Student: The target is a bacterial carrier domain-containing protein: MDKGEIAAVVRRELQRIAPEADIEALDPDGDVREELDIDSMDLLRFVTALDAELGVSVPESDYRRIATVRGCTDYLAEKLAQRAAQRAAQGRR

The starting binder is a nanobody: QLQLVESGGGLVQAGGSMRLSCAASRNISNFIMGWHRQAPGKQRELVAKISRTSPDYADSVKGRFTISRDNTKNTVYLQMNSLKVEDTAVYYCAATGIRKKETYWGQGTQVTVSS

Predicted starting complex, target first:
Amino acid sequence: MDKGEIAAVVRRELQRIAPEADIEALDPDGDVREELDIDSMDLLRFVTALDAELGVSVPESDYRRIATVRGCTDYLAEKLAQRAAQRAAQGRR
Amino acid sequence: QLQLVESGGGLVQAGGSMRLSCAASRNISNFIMGWHRQAPGKQRELVAKISRTSPDYADSVKGRFTISRDNTKNTVYLQMNSLKVEDTAVYYCAATGIRKKETYWGQGTQVTVSS
Repeated sequence: MDKGEIAAVVRRELQRIAPEADIEALDPDGDVREELDIDSMDLLRFVTALDAELGVSVPESDYRRIATVRGCTDYLAEKLAQRAAQRAAQGRR
Repeated sequence: QLQLVESGGGLVQAGGSMRLSCAASRNISNFIMGWHRQAPGKQRELVAKISRTSPDYADSVKGRFTISRDNTKNTVYLQMNSLKVEDTAVYYCAATGIRKKETYWGQGTQVTVSS
């Protein structure tokens, strides 16, 4: 999954949380909670949706890394790559 | 955190014009932007607001005031024409999140209209 595909997932799930918003107008480096007027319950729903779709669990200690579309995309790309590398290493035992 | 800073207020004679500006610290594209005012001894009242699509005005200012926004500069304007003494107030910029859960306020700018 390339970063463009990951960013599309992030934007789609944000649109589901904030159906009123113009997701295309988001600053990729802007704080999504401020720009989309979402609270901590909405953030939890978003994180839960990412886990359901991509299999990546985002702990609260990492929430600062997913505060922007760009940061969230990079975070998910990193976690997906780490999981793939770990599974490949374990498979060669 | 979104911060709003108003400017452009001051003293103006009745019948004159003045333009207020509101600089936002972040992208405001998904905000409903507005101007409110509070005269001494009065409640703060909505003057004008603008969503992504269209402006809306209080009846007392229709045809005299124009709200506009420039999202590329994160700035909102209030053009005030044909000013009256009763327009004297502190004017506040407001940004309301598109989901109406949060509202952010500036510290205000004084507009004084003398006869």

How does it sit on the target?

Tutor: All structures and binding outcomes here are computed predictions, not measurements. Numbering runs sequentially along each chain, without an antibody scheme.

The nanobody covers an acidic patch of loops and helices. Its CDR3 backbone, from Arg99 to Glu102, hydrogen-bonds to target Asp37, and Arg99 forms salt bridges with target Glu20 and Asp42. In CDR1, Arg26 pairs with target Glu34, while Asn27 and Asn30 hydrogen-bond to the target's backbone. Arg52 in CDR2 pairs with target Asp22.

Student: What does the substitution K101G do in CDR3?

Tutor: It gives a better predicted binder, which becomes the parent sequence. Lys101 forms salt bridges with target Asp39 and Asp42. Glycine gives those up but keeps the backbone hydrogen bond to target Asp37, and binder Lys100 gains contacts with target Asp37 and Ile38. Glycine's flexibility may let the loop settle more closely.

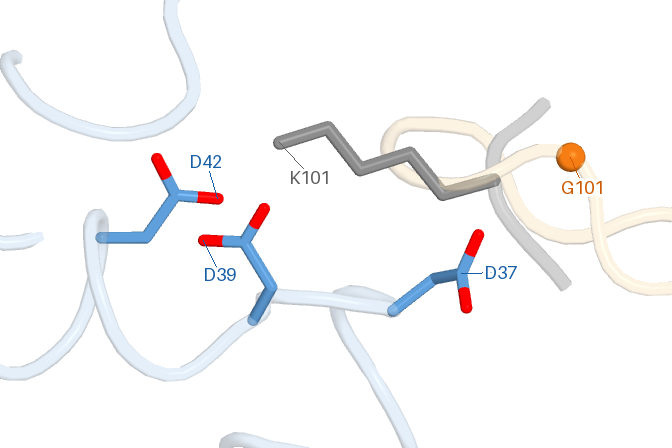
K101G beside target Asp37, Asp39 and Asp42, with the old side chain gray, the new one orange and target residues blue. The close-ups each come from a single predicted structure, whose polar contacts are dashed; the text follows the consensus of the predictions, so the two can differ.

Student: And R99I, in the same loop?

Tutor: That variant is far inferior by the score, and cannot be placed reliably on the target. Isoleucine can replace neither arginine's salt bridges to target Glu20 and Asp42 nor its hydrogen bond to the target's Ile17 backbone, which suggests this site needs a polar donor.

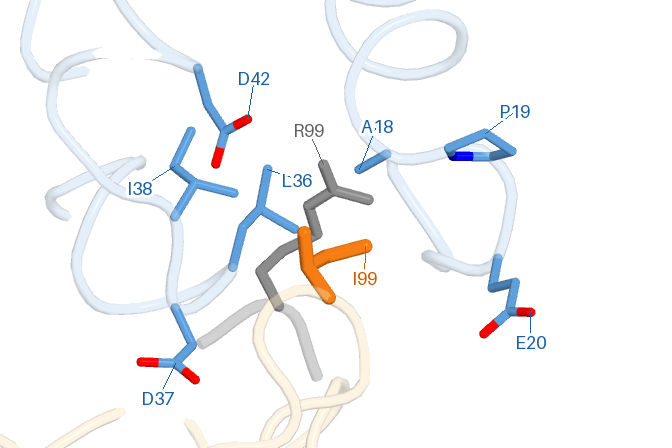
R99I near target Glu20, Asp37 and Asp42.

Student: What about I98L with K100G?

Tutor: The pair is predicted to destabilize the complex greatly, leaving the docking uncertain. In the parent, Ile98 rests against target Glu20 and Ala21, while Lys100 lies along target Asp37 to Asp39 and forms a salt bridge with Asp37. Losing lysine is a plausible cause, though this variant doesn't isolate it.

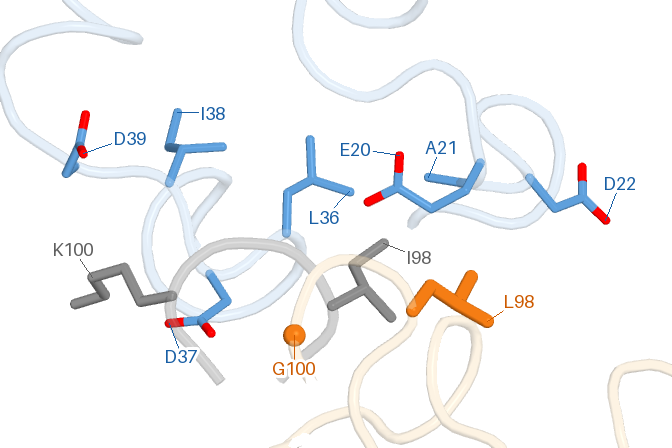
I98L and K100G with target Glu20, Ala21 and Asp37 to Asp39.

Student: Suppose I98L comes with S51L in CDR2 instead?

Tutor: This variant is superior by the score, and both substitutions carry forward. Leu98 still meets target Glu20 but no longer Ala21, and binder position 51 has no consistent target contact before or after. The contacts don't explain the gain, and neither substitution can take sole credit.

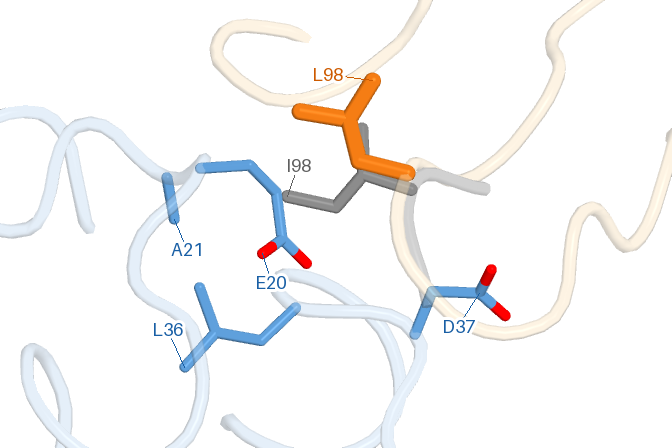
I98L next to target Glu20 and Ala21.

Student: How does R99H fare?

Tutor: It is predicted to stabilize the complex and joins the parent sequence. His99 replaces arginine's salt bridges to target Glu20 and Asp42 with hydrogen bonds, and binder Lys100 gains salt bridges to target Asp39 and Asp42. Histidine also avoids arginine's positive charge close to target Arg45, which may help in this particular loop sequence.

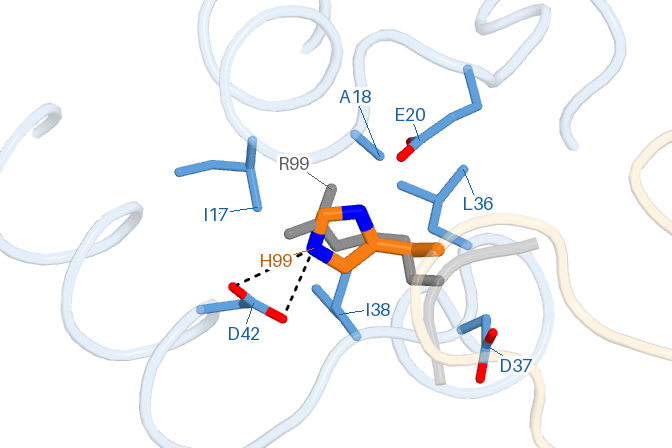
R99H among target Glu20, Asp37, Ile38 and Asp42.

Student: What happens with S29M in CDR1?

Tutor: It makes a poorer predicted binder. Ser29 only grazes target Ala25, whereas methionine presses against it. The added contact evidently brings no net benefit, perhaps because a long, flexible side chain is costly to hold there.

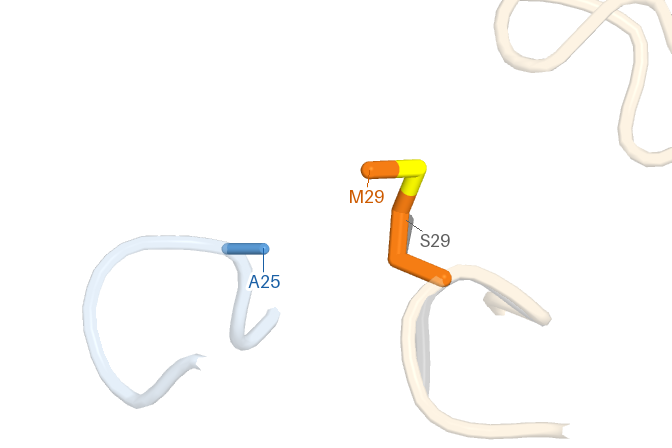
S29M beside target Ala25.

Student: And R26K together with K100H?

Tutor: By the score that is far inferior, with no dependable binding arrangement. In this parent, Arg26 only brushes target Glu34, while Lys100 pairs with target Asp39 and Asp42. Histidine, shorter and mostly neutral, would probably weaken that pairing, but either substitution could be responsible.

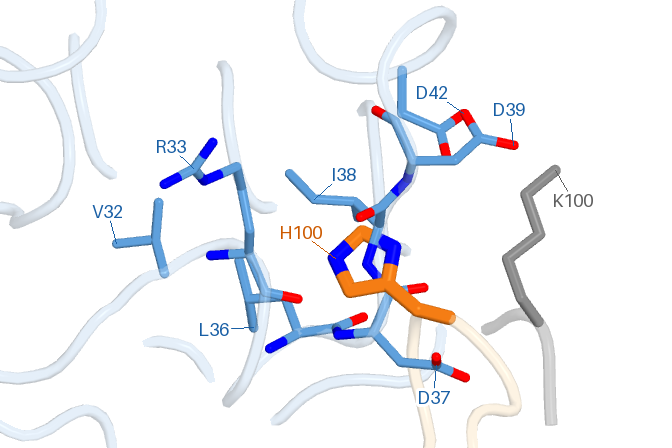
K100H laid onto the parent's pose, near target Asp37, Asp39 and Asp42.

Student: What does R26N do alone?

Tutor: It is predicted to destabilize the complex severely, and the nanobody's placement becomes uncertain. Arg26's faint contact with target Glu34 doesn't account for so much. Longer-range attraction to the acidic surface or support for the shape of CDR1 might.

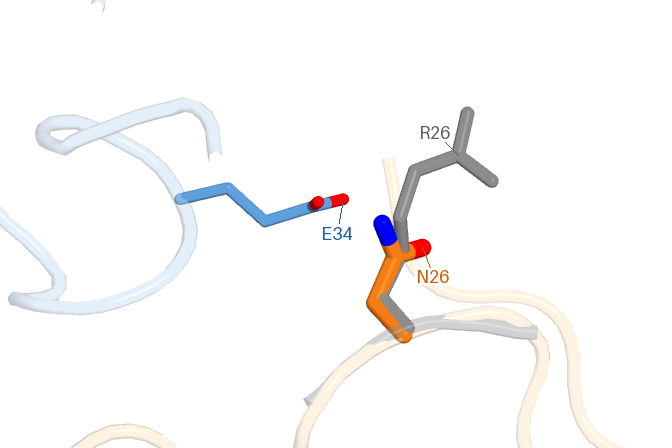
R26N overlaid on the parent's pose, with target Glu34.

Student: How about R26A with S29T?

Tutor: This is a much poorer predicted binder, without a trustworthy docking. The original residues make only glancing contact with target Glu34 and Ala25, respectively. The result fits a need for Arg26, although threonine may contribute.

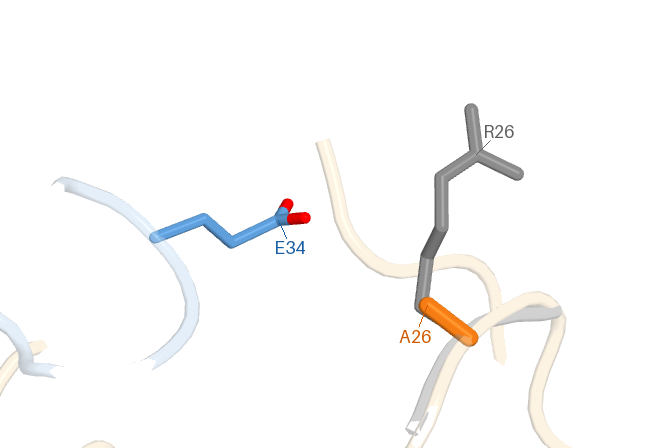
R26A placed on the parent's pose, beside target Glu34.

Student: And N27E combined with K100F?

Tutor: That variant is far inferior by the score, and its position on the target is unresolved. Asn27 hydrogen-bonds to target Glu35 and the backbone of Ala25, so glutamate would put a negative charge beside an acid. Phenylalanine cannot make Lys100's salt bridges. Either change could be costly.

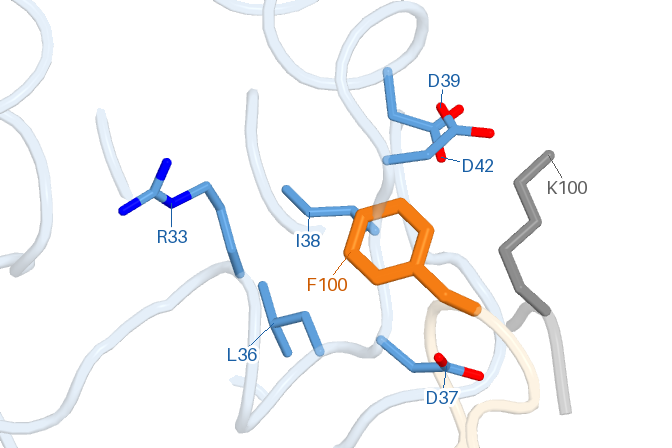
K100F superimposed on the parent's pose, near target Asp37, Asp39 and Asp42.

Student: What about N30L in CDR1?

Tutor: Predicted binding is much poorer, and no reliable complex emerges. Asn30 sits against target Ala21 and hydrogen-bonds to the backbone of target Asp22. Leucine is similar in size but lacks the amide, so that bond probably matters.

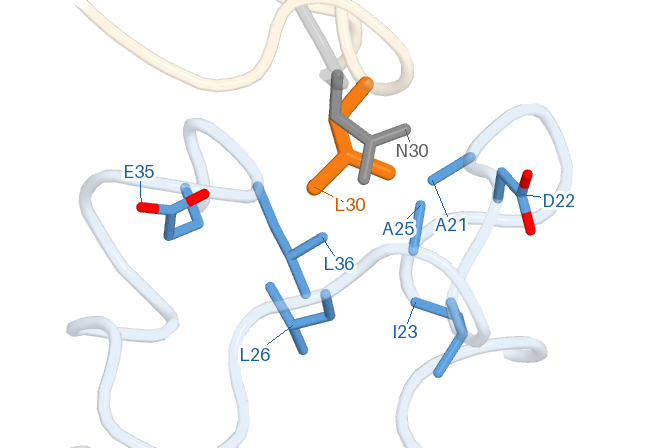
N30L near target Ala21, Asp22 and Ala25.

Student: What does K100S do?

Tutor: It strongly destabilizes the predicted complex, leaving no clear binding mode. Serine could in principle keep the backbone bonds to target Asp37, but it lacks lysine's reach and charge toward target Asp39 and Asp42. As a single substitution, it shows that the side chain itself matters here.

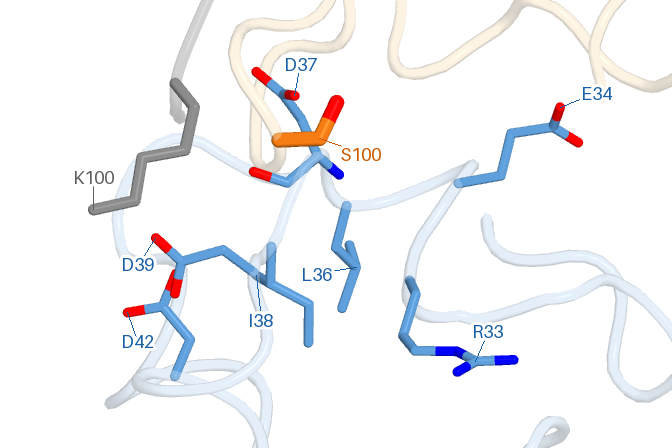
K100S laid onto the parent's pose, with target Asp37, Asp39 and Asp42.

Student: And S29T with Y104N in CDR3?

Tutor: Together they are far inferior by the score. Thr29 leans on target Ala25, Asn104 loses tyrosine's light touch on target Glu34, and a backbone hydrogen bond to that glutamate shifts from binder Leu2 to Gln1. These modest changes don't explain so large a loss or show which substitution causes it.

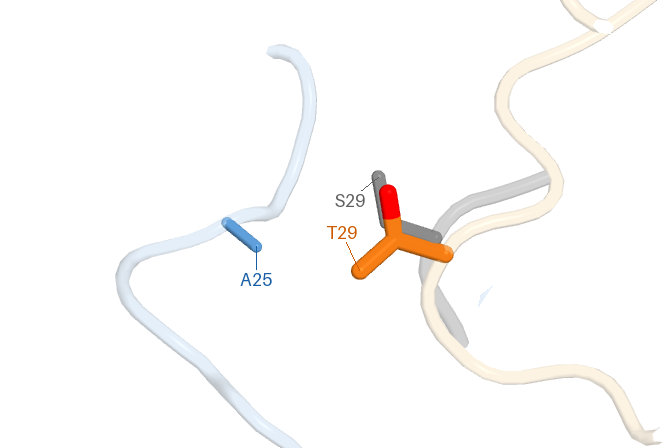
S29T next to target Ala25.

Student: How does F31R in CDR1 compare?

Tutor: It is about level by the score, so the parent keeps Phe31. Phenylalanine lies against target Glu35, whereas arginine hydrogen-bonds to the backbone of target Glu34. One contact seems to substitute for the other, and the added charge finds no salt bridge.

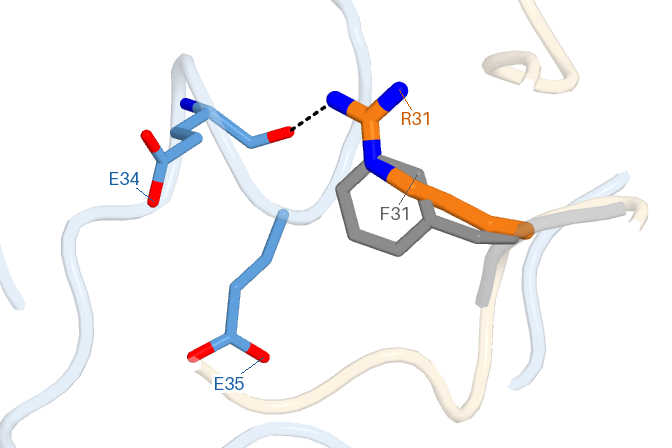
F31R beside target Glu34 and Glu35.

Student: What about G97R with H99R?

Tutor: The variant is a far poorer predicted binder and cannot be docked with confidence. Gly97 just skims target Asp37, and His99 bonds to target Glu20 and Asp42. Since earlier parents accommodate Arg99, suspicion falls on Arg97, which may crowd or reshape the loop, but its effect is not isolated.

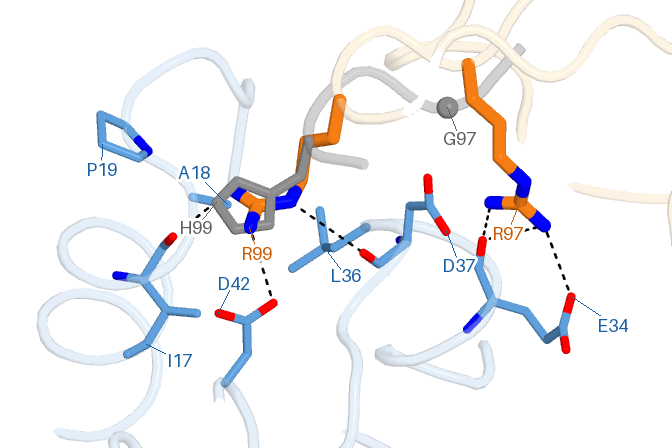
G97R and H99R with target Leu36, Asp37 and Asp42.

Student: And N30Y?

Tutor: A large destabilization is predicted, with the binding geometry uncertain. Tyrosine can donate a hydrogen bond, but its hydroxyl lies much farther out than asparagine's amide. Like leucine, it probably cannot reproduce the bond to the target's Asp22 backbone.

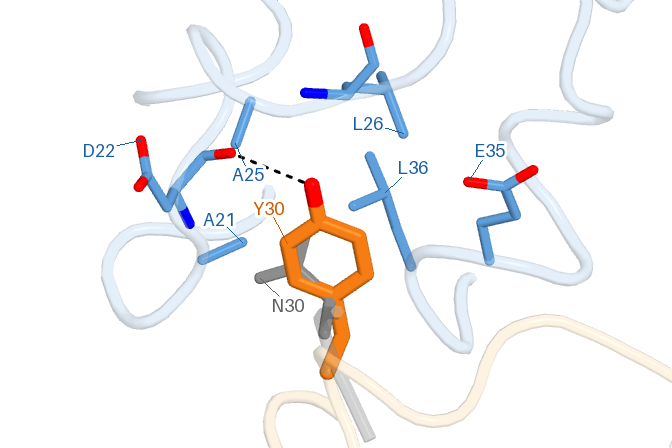
N30Y near target Ala21, Asp22 and Ala25.

Student: What do S29A and K100R do together?

Tutor: They give a better predicted binder, which becomes the parent sequence. Ala29, like serine, hardly meets target Ala25. Arg100 trades lysine's salt bridges to target Asp39 and Asp42 for one with Asp37, bonds to that residue's backbone and touches target Ile38. Binder His99 also gains a backbone hydrogen bond to target Glu20. Arginine's broad, charged tip plausibly suits this site, but the gain belongs to the pair.

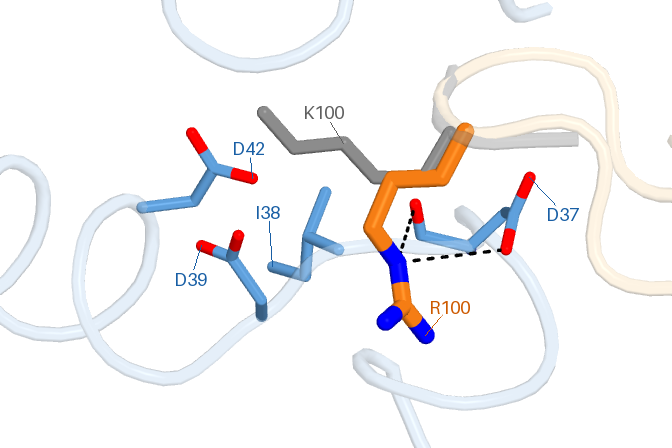
K100R with target Asp37, Ile38, Asp39 and Asp42.

Student: What does H99R do on this parent?

Tutor: Predicted binding is essentially unchanged, so His99 stays. Arginine turns the hydrogen bonds to target Glu20 and Asp42 back into salt bridges, but again approaches target Arg45. Histidine's earlier advantage therefore seems to depend on the surrounding sequence.

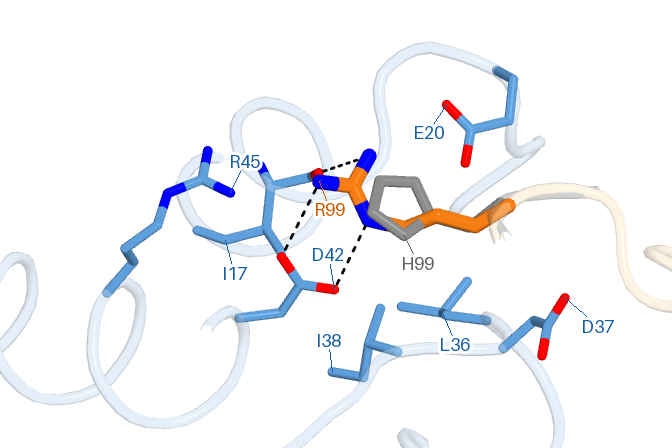
H99R among target Glu20, Asp42 and Arg45.

Student: Which design ranks highest overall?

Tutor: The one carrying S29A, S51L, I98L, R99H, K100R and K101G. It is a far better predicted binder than the start, with a confidently modelled interface. Its sequence is: QLQLVESGGGLVQAGGSMRLSCAASRNIANFIMGWHRQAPGKQRELVAKILRTSPDYADSVKGRFTISRDNTKNTVYLQMNSLKVEDTAVYYCAATGLHRGETYWGQGTQVTVSS

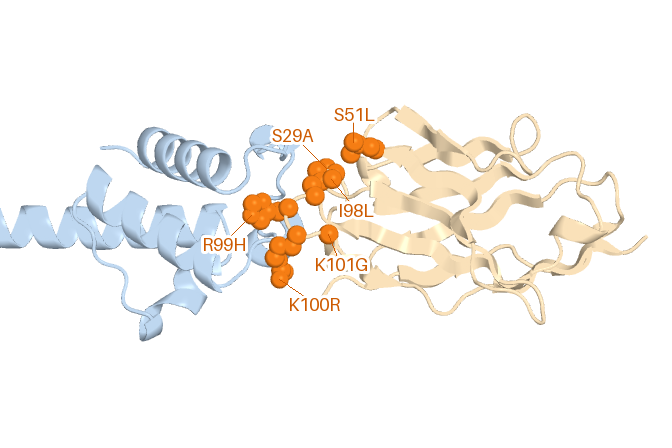
The whole final complex, with the target pale blue, the binder pale orange and side chains that differ from the start as orange spheres.

Student: So what does this target want from a binder?

Tutor: The predictions favor a CDR3 whose backbone, from positions 99 to 102, hydrogen-bonds to target Asp37. That loop does best with histidine or arginine at 99 to reach target Glu20 and Asp42, a long positive side chain at 100, and glycine rather than lysine at 101.

In CDR1, they favor Asn30 against the target's backbone, and Arg26 despite its slight contact. Keeping binder Asn27, Gly97 and Tyr104 looks prudent, though that evidence comes only from paired substitutions. Binder position 29 seems best kept small, while 31 accepts phenylalanine or arginine.

They disfavor hydrophobic or bulky replacements for binder Asn30, a nonpolar residue at 99 and a short, neutral one at 100. Even on this acidic surface, extra positive charge does not reliably improve predicted binding, so where a charge sits appears to matter more than how much there is.